Side-chain replacements in a minibinder against a DUF6318 domain-containing protein

Target, a DUF6318 domain-containing protein from Cellulomonas carbonis (possibly a single domain of it): MAVVVAITALLTGACVPDPAPPRAEKERVDLSASGRDDEPVDDAATTGPAVEATDESAEQRPPGHPERPRAMDRTDDLGAAAAAAYFVELERYAFRTGDLTEWIRISEQACKWCWLTAANVAAIFGIGDSTVGGETAMGIPVPFEVDPDQGVYGFTFELTSEPMQRVDPEGAVVGSANAQHVLFDIVVAHTPDGWRMLFGLVRSPDSAGPSADHASP

Starting design, a 71-residue minibinder: MKIKIKDEDFEALKEKIREILEKMFKKYRDEFQRHLGMSDEDMEKFIEEMVEEVLKELKKNHNSKLFFFLF

The predicted pose of the binder on its target:
């Protein structure tokens, strides 16, 4: 009985409080699947390699670390939206590189999804494996209300991810994750140390929208 | 196809998860202390909480090898 092939349960696990582990069925949603940061690889050729600081700016940024958007300096809903998108990119970056430095800085202790994500990355990179693929396209965030008077904002992204493979140090494929199409609910809060992630939840595109329960630590 | 995990295998898996988490916390000890304010004792408690959370997720999905892209 192969009901459980794809276990992206992991990502949904981050959203599993006790009540209703939807996991078993979400197999496709491995890894929450963000990751379009693979870059816009582009050597878009049109401009020519002028000074590297022109259209090639995106290429000049190391593909490893996403650039922190200046909009995150805002403390309102526009800053929150920028932070949420940046955190989605950081999760992809962590899976691409194994570097959890910024992820730890922006994760709140009570954010279970944040730490299940970190554990996943550590499990892969801690034994010398790495990942290939997993490019993710991120839709426009749809806001939902949480507690703006306390600087707490929520967004739902539609994420579409290509397959991702885990490879060992010799380059052999030792695991794989299917392409995904999911909704991702994220809650961010402005703190004295900047924006931080309080909550993440991956769900199927058919599920009901977020509720205040998603926002609770 | 499905994968079963026996009870004895869960204890071995639990220890492997703990080792992975301990290695992560050791590697990023300064970040945990600086950004989360965790003492060494706080980190030990957090590791055990995370071990249990990871195990809960693995039990919901019997394809545990793919859950972490493990091992």
């Amino acid at each position: 009985m192969a009901v459980v092939v794809a276990i992206t349960a992991l990502l949904t696990g981050a959203c599993v409080p006790d009540p209703a582990p939807p996991r078993a069925e979400k197999e496709r949603v491995d890894l929450s699947a963000s990751g379009r940061d693979d870059e816009p690889v582009d050597d878009a050729a049109t401009t020519g390699p002028a000074v590297e600081a022109t259209d090639e700016s995106a290429e000049q940024r190391p593909p490893g670390h996403p650039e922190r958007p200046r909009a995150m300096d805002r403390t309102d809903d526009l800053g929150a939206a920028a932070a949420a998108a940046y955190f989605v990119e950081l999760e992809r970056y962590a899976f691409r590189t194994g570097d959890l430095t910024e992820w730890i800085r922006i994760s709140e202790q009570a954010c279970k999804w944040c730490w299940l994500t970190a554990a996943n990355v550590a499990a892969i990179f801690g034994i010398g494996d790495s990942t290939v693929g997993g490019e993710t396209a991120m839709g426009i965030p749809v806001p939902f209300e949480v507690d703006p008077d306390q600087g707490v904002y929520g967004f739902t992204f539609e994420l579409t991810s290509e397959p991702m493979q885990r490879v060992d140090p010799e380059g052999a494929v030792v695991g794989s994750a299917n392409a995904q199409h999911v909704l991702f609910d994220i809650v961010v809060a402005h703190t004295p140390d900047g924006w931080r992630m309080l909550f993440g939840l991956v769900r199927s595109p058919d599920s009901a929208g977020p509720s205040a329960d998603h926002a609770s630590p | 196809m499905k994968i079963k995990i026996k009870d004895e295998d869960f204890e071995a898996l639990k220890e492997k998860i703990r080792e992975i988490l301990e290695k992560m916390f050791k590697k990023y000890r300064d970040e945990f202390q600086r950004h989360l304010g965790m003492s060494d004792e706080d980190m030990e408690k957090f590791i055990e909480e995370m071990v249990e959370e990871v195990l809960k997720e693995l039990k919901k999905n019997h394809n545990s090898k793919l859950f972490f892209f493990l091992f």

The site centred on a helical surface of the target that included Ile104, Trp115, Ala119 and Ala122, with Arg166 on a strand to one side. The binder's second and third helices covered the helical surface, while its fourth reached Arg166. All structures and outcomes described here are predictions from a structural model, plausible but not verified by measurement.

The first variant, Y28N with L66H, was expected to be a much weaker binder than the starting design, and it could not be placed reliably on the target. Binder Tyr28 had hydrogen-bonded to the backbone of target Gly98 and Leu100 while lying against Leu100, Thr101 and Ile104. Asparagine is probably too short to do both jobs, although L66H, at a position without steady contact, may have contributed.

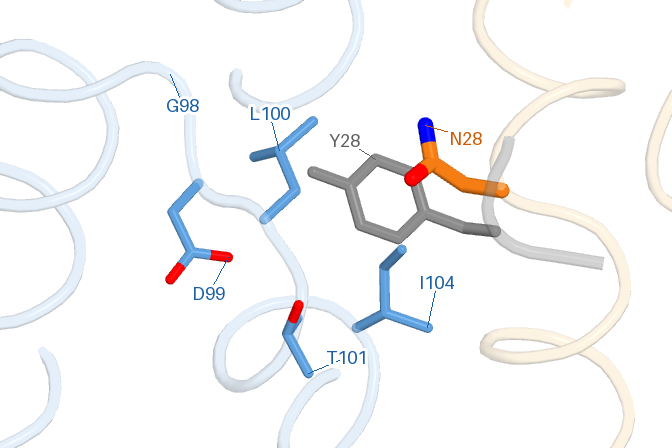
Y28N laid onto the earlier pose near target Gly98, Leu100, Thr101 and Ile104, with the old side chain gray, the new one orange and target residues blue. Here and below, any dashes link polar atoms that lie close in one sampled model; the text counts only contacts that most of the models share.

With L21M, F32L, E53W and N63A, computed binding fell steeply, and no dependable pose emerged. Binder Leu21 had touched target Ala119, Phe32 had covered Ile104 and Trp115, and Glu53 had formed a salt bridge with Lys112; Asn63 was marginal. Losing the ring at 32 or adding bulk at 53 could each have spoiled the fit.

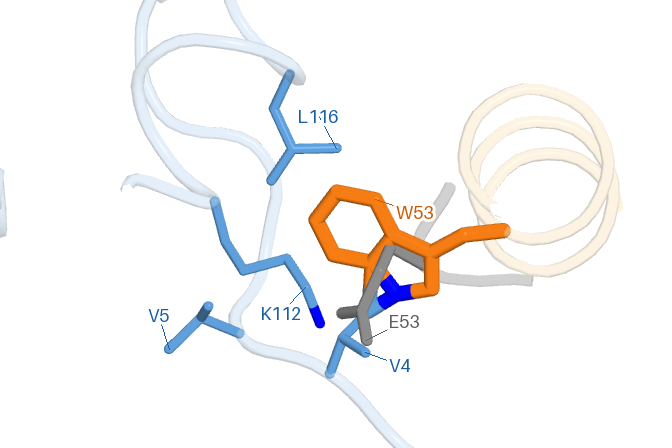
E53W with target Val4, Val5, Lys112 and Leu116.

Combining I20E, K56I, L66R and L70I was expected to hurt badly and left the pose uncertain. Binder Ile20 had rested on target Ala122 and Ala123, whose methyl groups offer nothing to a charged glutamate, making I20E a plausible cause. Binder Leu70 had only grazed Ala123 and Arg166, and Lys56 and Leu66 had held no steady contact.

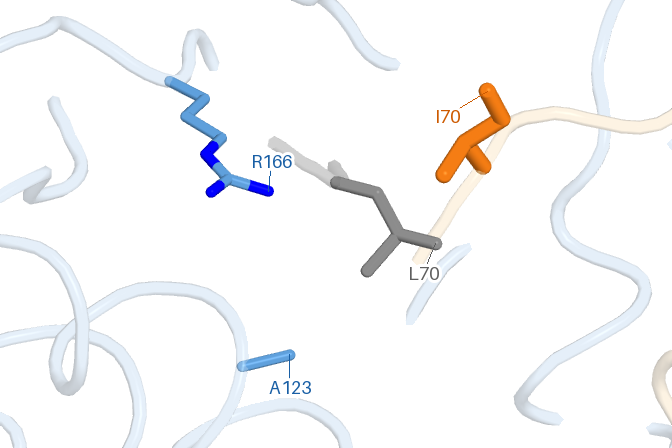
L70I laid onto the earlier pose, with target Ala123 and Arg166.

M38L, E53L, K60R and F67A together sent computed binding far down, again without a reliable pose. Binder Met38 had lain against target Gln109, and leucine at 53 could not keep the salt bridge to Lys112. Neither Lys60 nor Phe67 had engaged the target consistently, and the blame could not be apportioned.

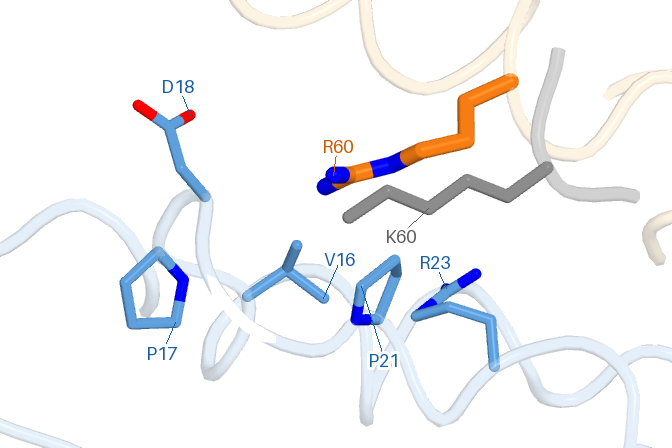
K60R laid onto the earlier pose, with target Val16, Pro17, Asp18, Pro21 and Arg23.

The variant carrying H35Y and K65F was expected to be a stronger binder and became the best design so far. Like the histidine before it, binder Tyr35 lay against target Arg105 and hydrogen-bonded through its backbone to Arg196. Position 65 stayed out of steady contact. The pose shifted, but these unchanged contacts did not explain the gain.

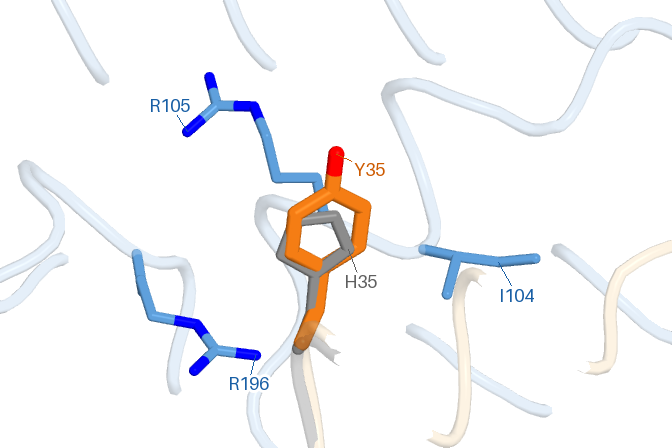
H35Y with target Ile104, Arg105 and Arg196.

Computed binding dropped sharply when Y28S, F32S, Y35D and L70Y were added to that design. In a different pose, binder Ser28 scarcely reached target Ile104, Ser32 hydrogen-bonded to Asp193, Asp35 had no steady partner, and Tyr70 met Gln180 and Val202. Swapping the second helix's aromatic rings for small polar groups probably removed its hold on the surface around Ile104.

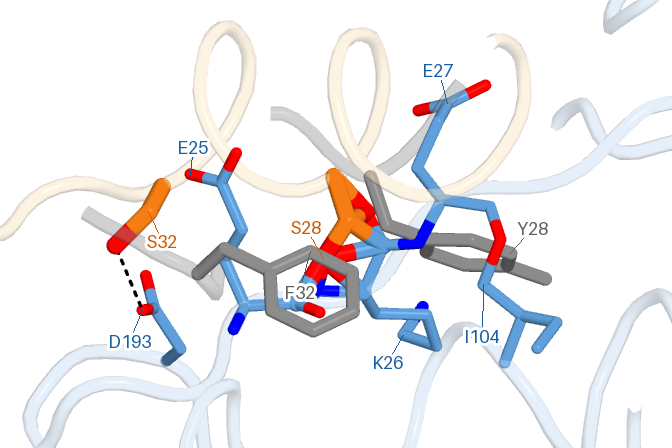
Y28S and F32S, with the old binder laid onto the new pose, near target Glu25, Lys26, Glu27, Ile104 and Asp193.

Q33K, Y35H, I47A and E53I left computed binding about level, so the best design so far was retained. The pose shifted, but binder His35 kept the tyrosine's contacts, and positions 33 and 47 remained uninvolved. Ile53 gave up the salt bridge and lay against target Lys112 and Leu116, suggesting that nonpolar contact could stand in for the charge pair.

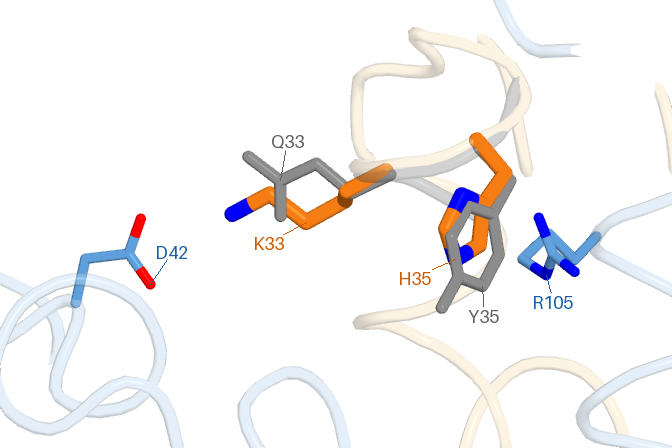
Y35H and Q33K, with the old binder laid onto the new pose, near target Asp42 and Arg105.

A variant with Y35V, L36M, F65L and F68Y was expected to bind far more weakly, and its placement was unresolved. Binder Tyr35 had met target Arg105, Leu36 had met Gln109 and Trp115, and Phe68 had lain against Phe95 and Ile124; Phe65 had no steady contact. Valine's poor fit to helices, or a new hydroxyl in the nonpolar surroundings of position 68, might have been responsible.

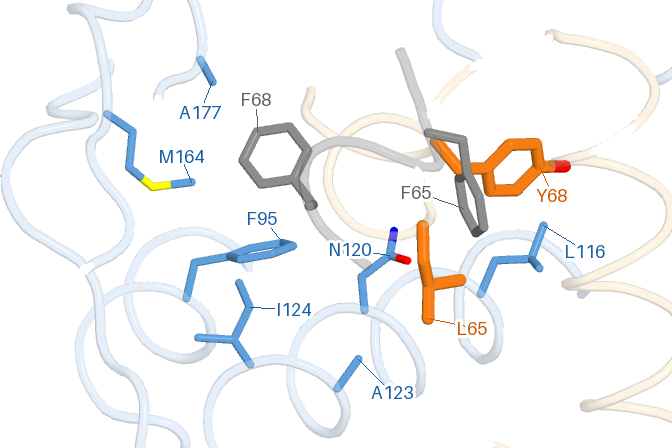
F68Y and F65L laid onto the earlier pose, with target residues including Phe95, Asn120, Ile124 and Met164.

The pair M38L and F71A was expected to hurt severely and yielded no trustworthy pose. Binder Met38 had touched target Gln109 from a loop, where branched leucine may fit less well than flexible methionine. Phe71 had no steady contact, so the contacts hardly accounted for so large a loss.

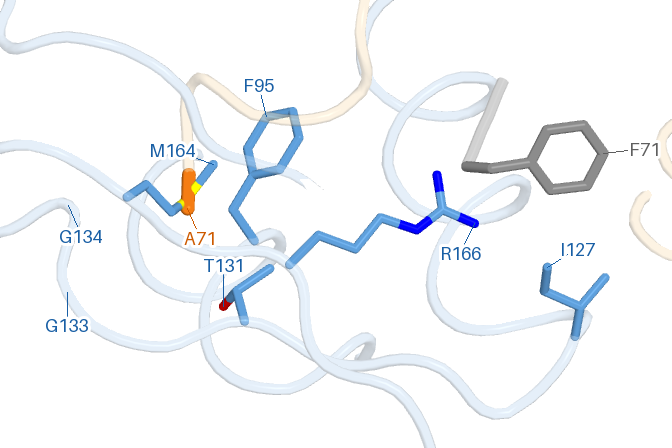
F71A laid onto the earlier pose, with target residues including Phe95, Ile127, Met164 and Arg166.

With M1G, M24F, E53L and L70A, computed binding went up, and this variant became the best design so far, retaining H35Y and K65F. In a shifted pose, binder Phe24 kept methionine's contacts with target Leu100, Ala118 and Ala122 and also reached Ile104. Leu53 exchanged the salt bridge for packing against Lys112, Trp115 and Leu116. Neither Gly1 nor Ala70 made steady contact. Fuller coverage of the nonpolar surface was a likely reason, though no replacement was isolated, and E53L had earlier appeared in a much poorer combination.

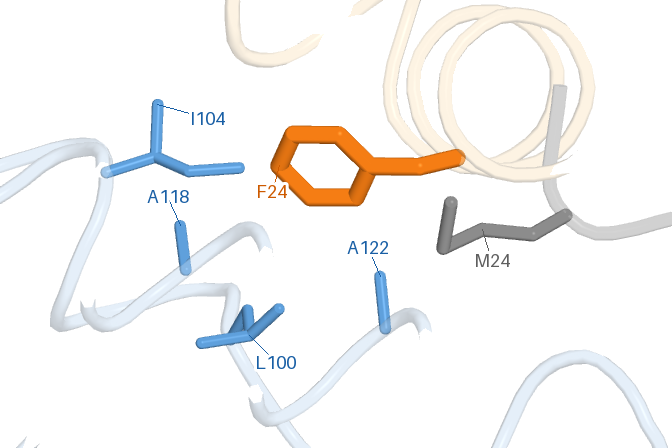
M24F with target Leu100, Ile104, Ala118 and Ala122.

Adding R34L, Y35E, E57L and F67D gave what was expected to be a much weaker binder, with no settled pose. In the best design so far, binder Phe67 had lain against target Met164, Arg166, Gly175 and Ser176, with a backbone hydrogen bond to Arg166. Aspartate would supply little of that packing surface. Tyr35 on Arg105 and Glu57 on Leu116 were also replaced, along with the uninvolved Arg34, so several causes were possible.

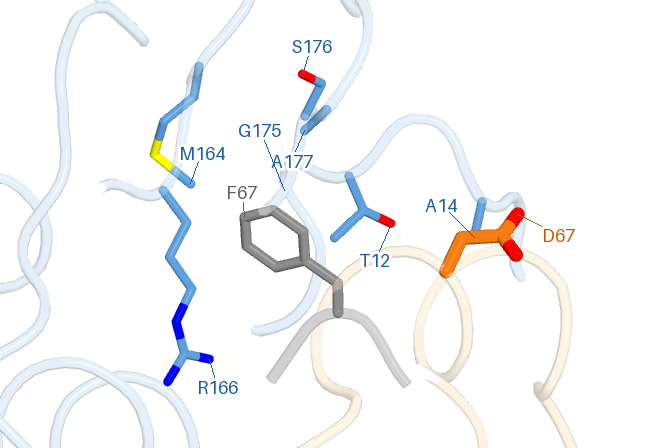
F67D laid onto the earlier pose, with target residues including Met164, Arg166, Gly175 and Ser176.

For L36Q with K59R, computed binding went down heavily and the pose could not be established. Binder Leu36 had rested on target Trp115, whose broad ring probably suits a hydrocarbon side chain better than an amide. Lys59 had no steady contact.

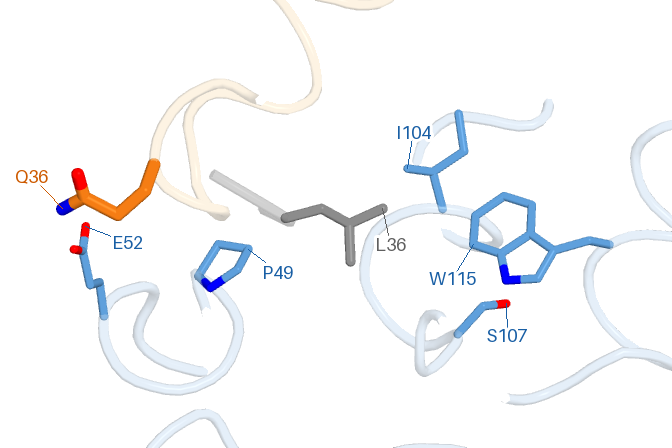
L36Q laid onto the earlier pose, with target residues including Ile104, Ser107 and Trp115.

Paired instead with K26R, L36Q was expected to hurt. Binder Gln36 still touched target Trp115 and formed hydrogen bonds with Ile104, Ser107 and Gln109, while position 26 stayed uninvolved. However, the pose shifted: binder Ile20 left Ala122 and Ala123 for Ile127, Lys23 lost its hydrogen bond to Gly126, and Phe24 picked up Phe125 and Gly126. The new bonds apparently did not compensate. Both L36Q variants implicated the glutamine, but the contacts did not explain why this loss was smaller.

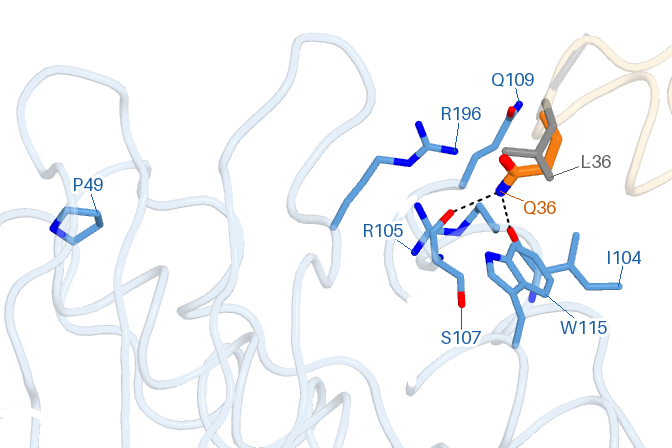
L36Q with target residues including Ile104, Ser107, Gln109 and Trp115.

M38L with H62N was expected to be a weaker binder. Binder Leu38 only brushed target Gln109, which Leu36 took up as the pose shifted, and position 62 had no steady contact before or after. Every variant containing M38L had lost computed binding, suggesting that methionine's reach mattered, although the replacement was never made alone.

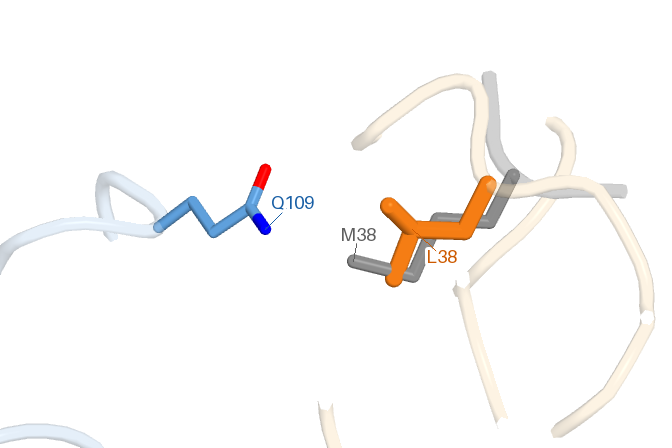
M38L with target Gln109.

Computed binding declined greatly with M50W and N61W. Binder Trp50 kept methionine's contacts with target Trp115 and Ala119, added Ala118, and hydrogen-bonded to the Trp115 backbone. Trp61 lay against Thr8, whereas asparagine had skimmed Val16 and Pro17. Elsewhere, binder Phe24 lost Ala118, Tyr28 lost its bond to Gly98, and Phe67 lost Met164. The added bulk may have levered the binder into this shifted pose.

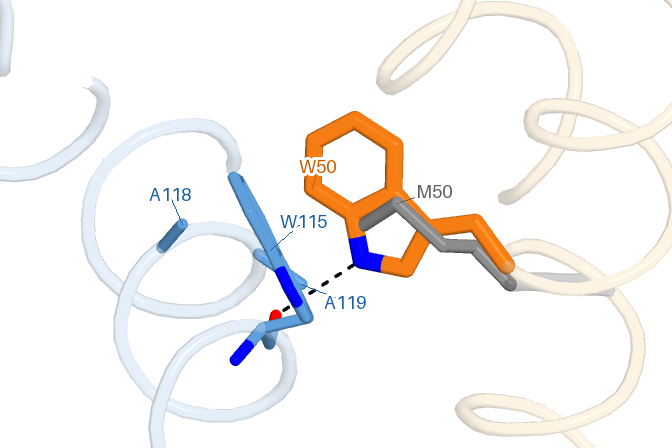
M50W, with the old binder laid onto the new pose, near target Trp115, Ala118 and Ala119.

Y35H, L53E, S64T and F69L together were expected to hurt, and the binder took a different pose. Binder His35 kept target Arg105 and regained the backbone bond to Arg196, while position 64 stayed uninvolved. Glu53 lost Trp115 and only grazed Lys112 and Leu116, and Leu69 lost phenylalanine's contacts with Ala119 and Ala123. Reduced nonpolar packing at 53 and 69 was a plausible explanation.

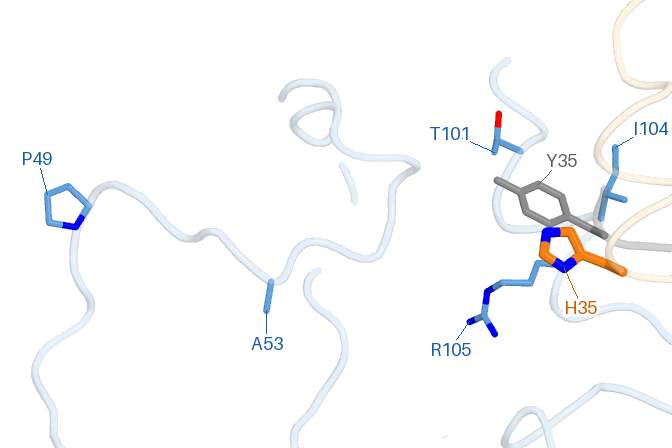
Y35H with target residues including Thr101, Ile104 and Arg105.

The best design overall carried M1G, M24F, H35Y, E53L, K65F and L70A. It was expected to be a stronger binder than the starting design, and its interface was modelled with confidence.

Final design: GKIKIKDEDFEALKEKIREILEKFFKKYRDEFQRYLGMSDEDMEKFIEEMVELVLKELKKNHNSFLFFFAF

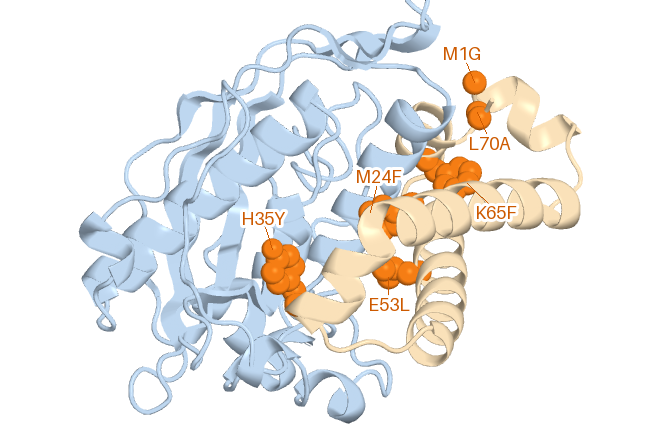
The whole final complex, with the target pale blue, the binder pale orange and side chains that differ from the start as orange spheres.

Taken together, the predictions favored close nonpolar coverage of the target's helices, although these preferences were inferred from combined replacements. On the binder's second helix, that meant Ile20 against target Ala122 and Ala123, aromatic rings at 24, 28 and 32 around Ile104, and a tyrosine at 28 able to bond to the backbone of Gly98 and Leu100. Tyrosine or histidine at 35 suited Arg105. Binder Leu36, Met50 and Leu53 covered target Trp115, with Met38 reaching Gln109, and phenylalanines at 67 to 69 and 71 engaged the surface from Ala119 to Ile127 and the strand bearing Arg166. The predictions disfavored combinations that put small or polar side chains at 20, 28, 32, 36 or 67, leucine at 38, or tryptophan at 50 or 53. They also cautioned against seeking extra hydrogen bonds at the cost of established packing.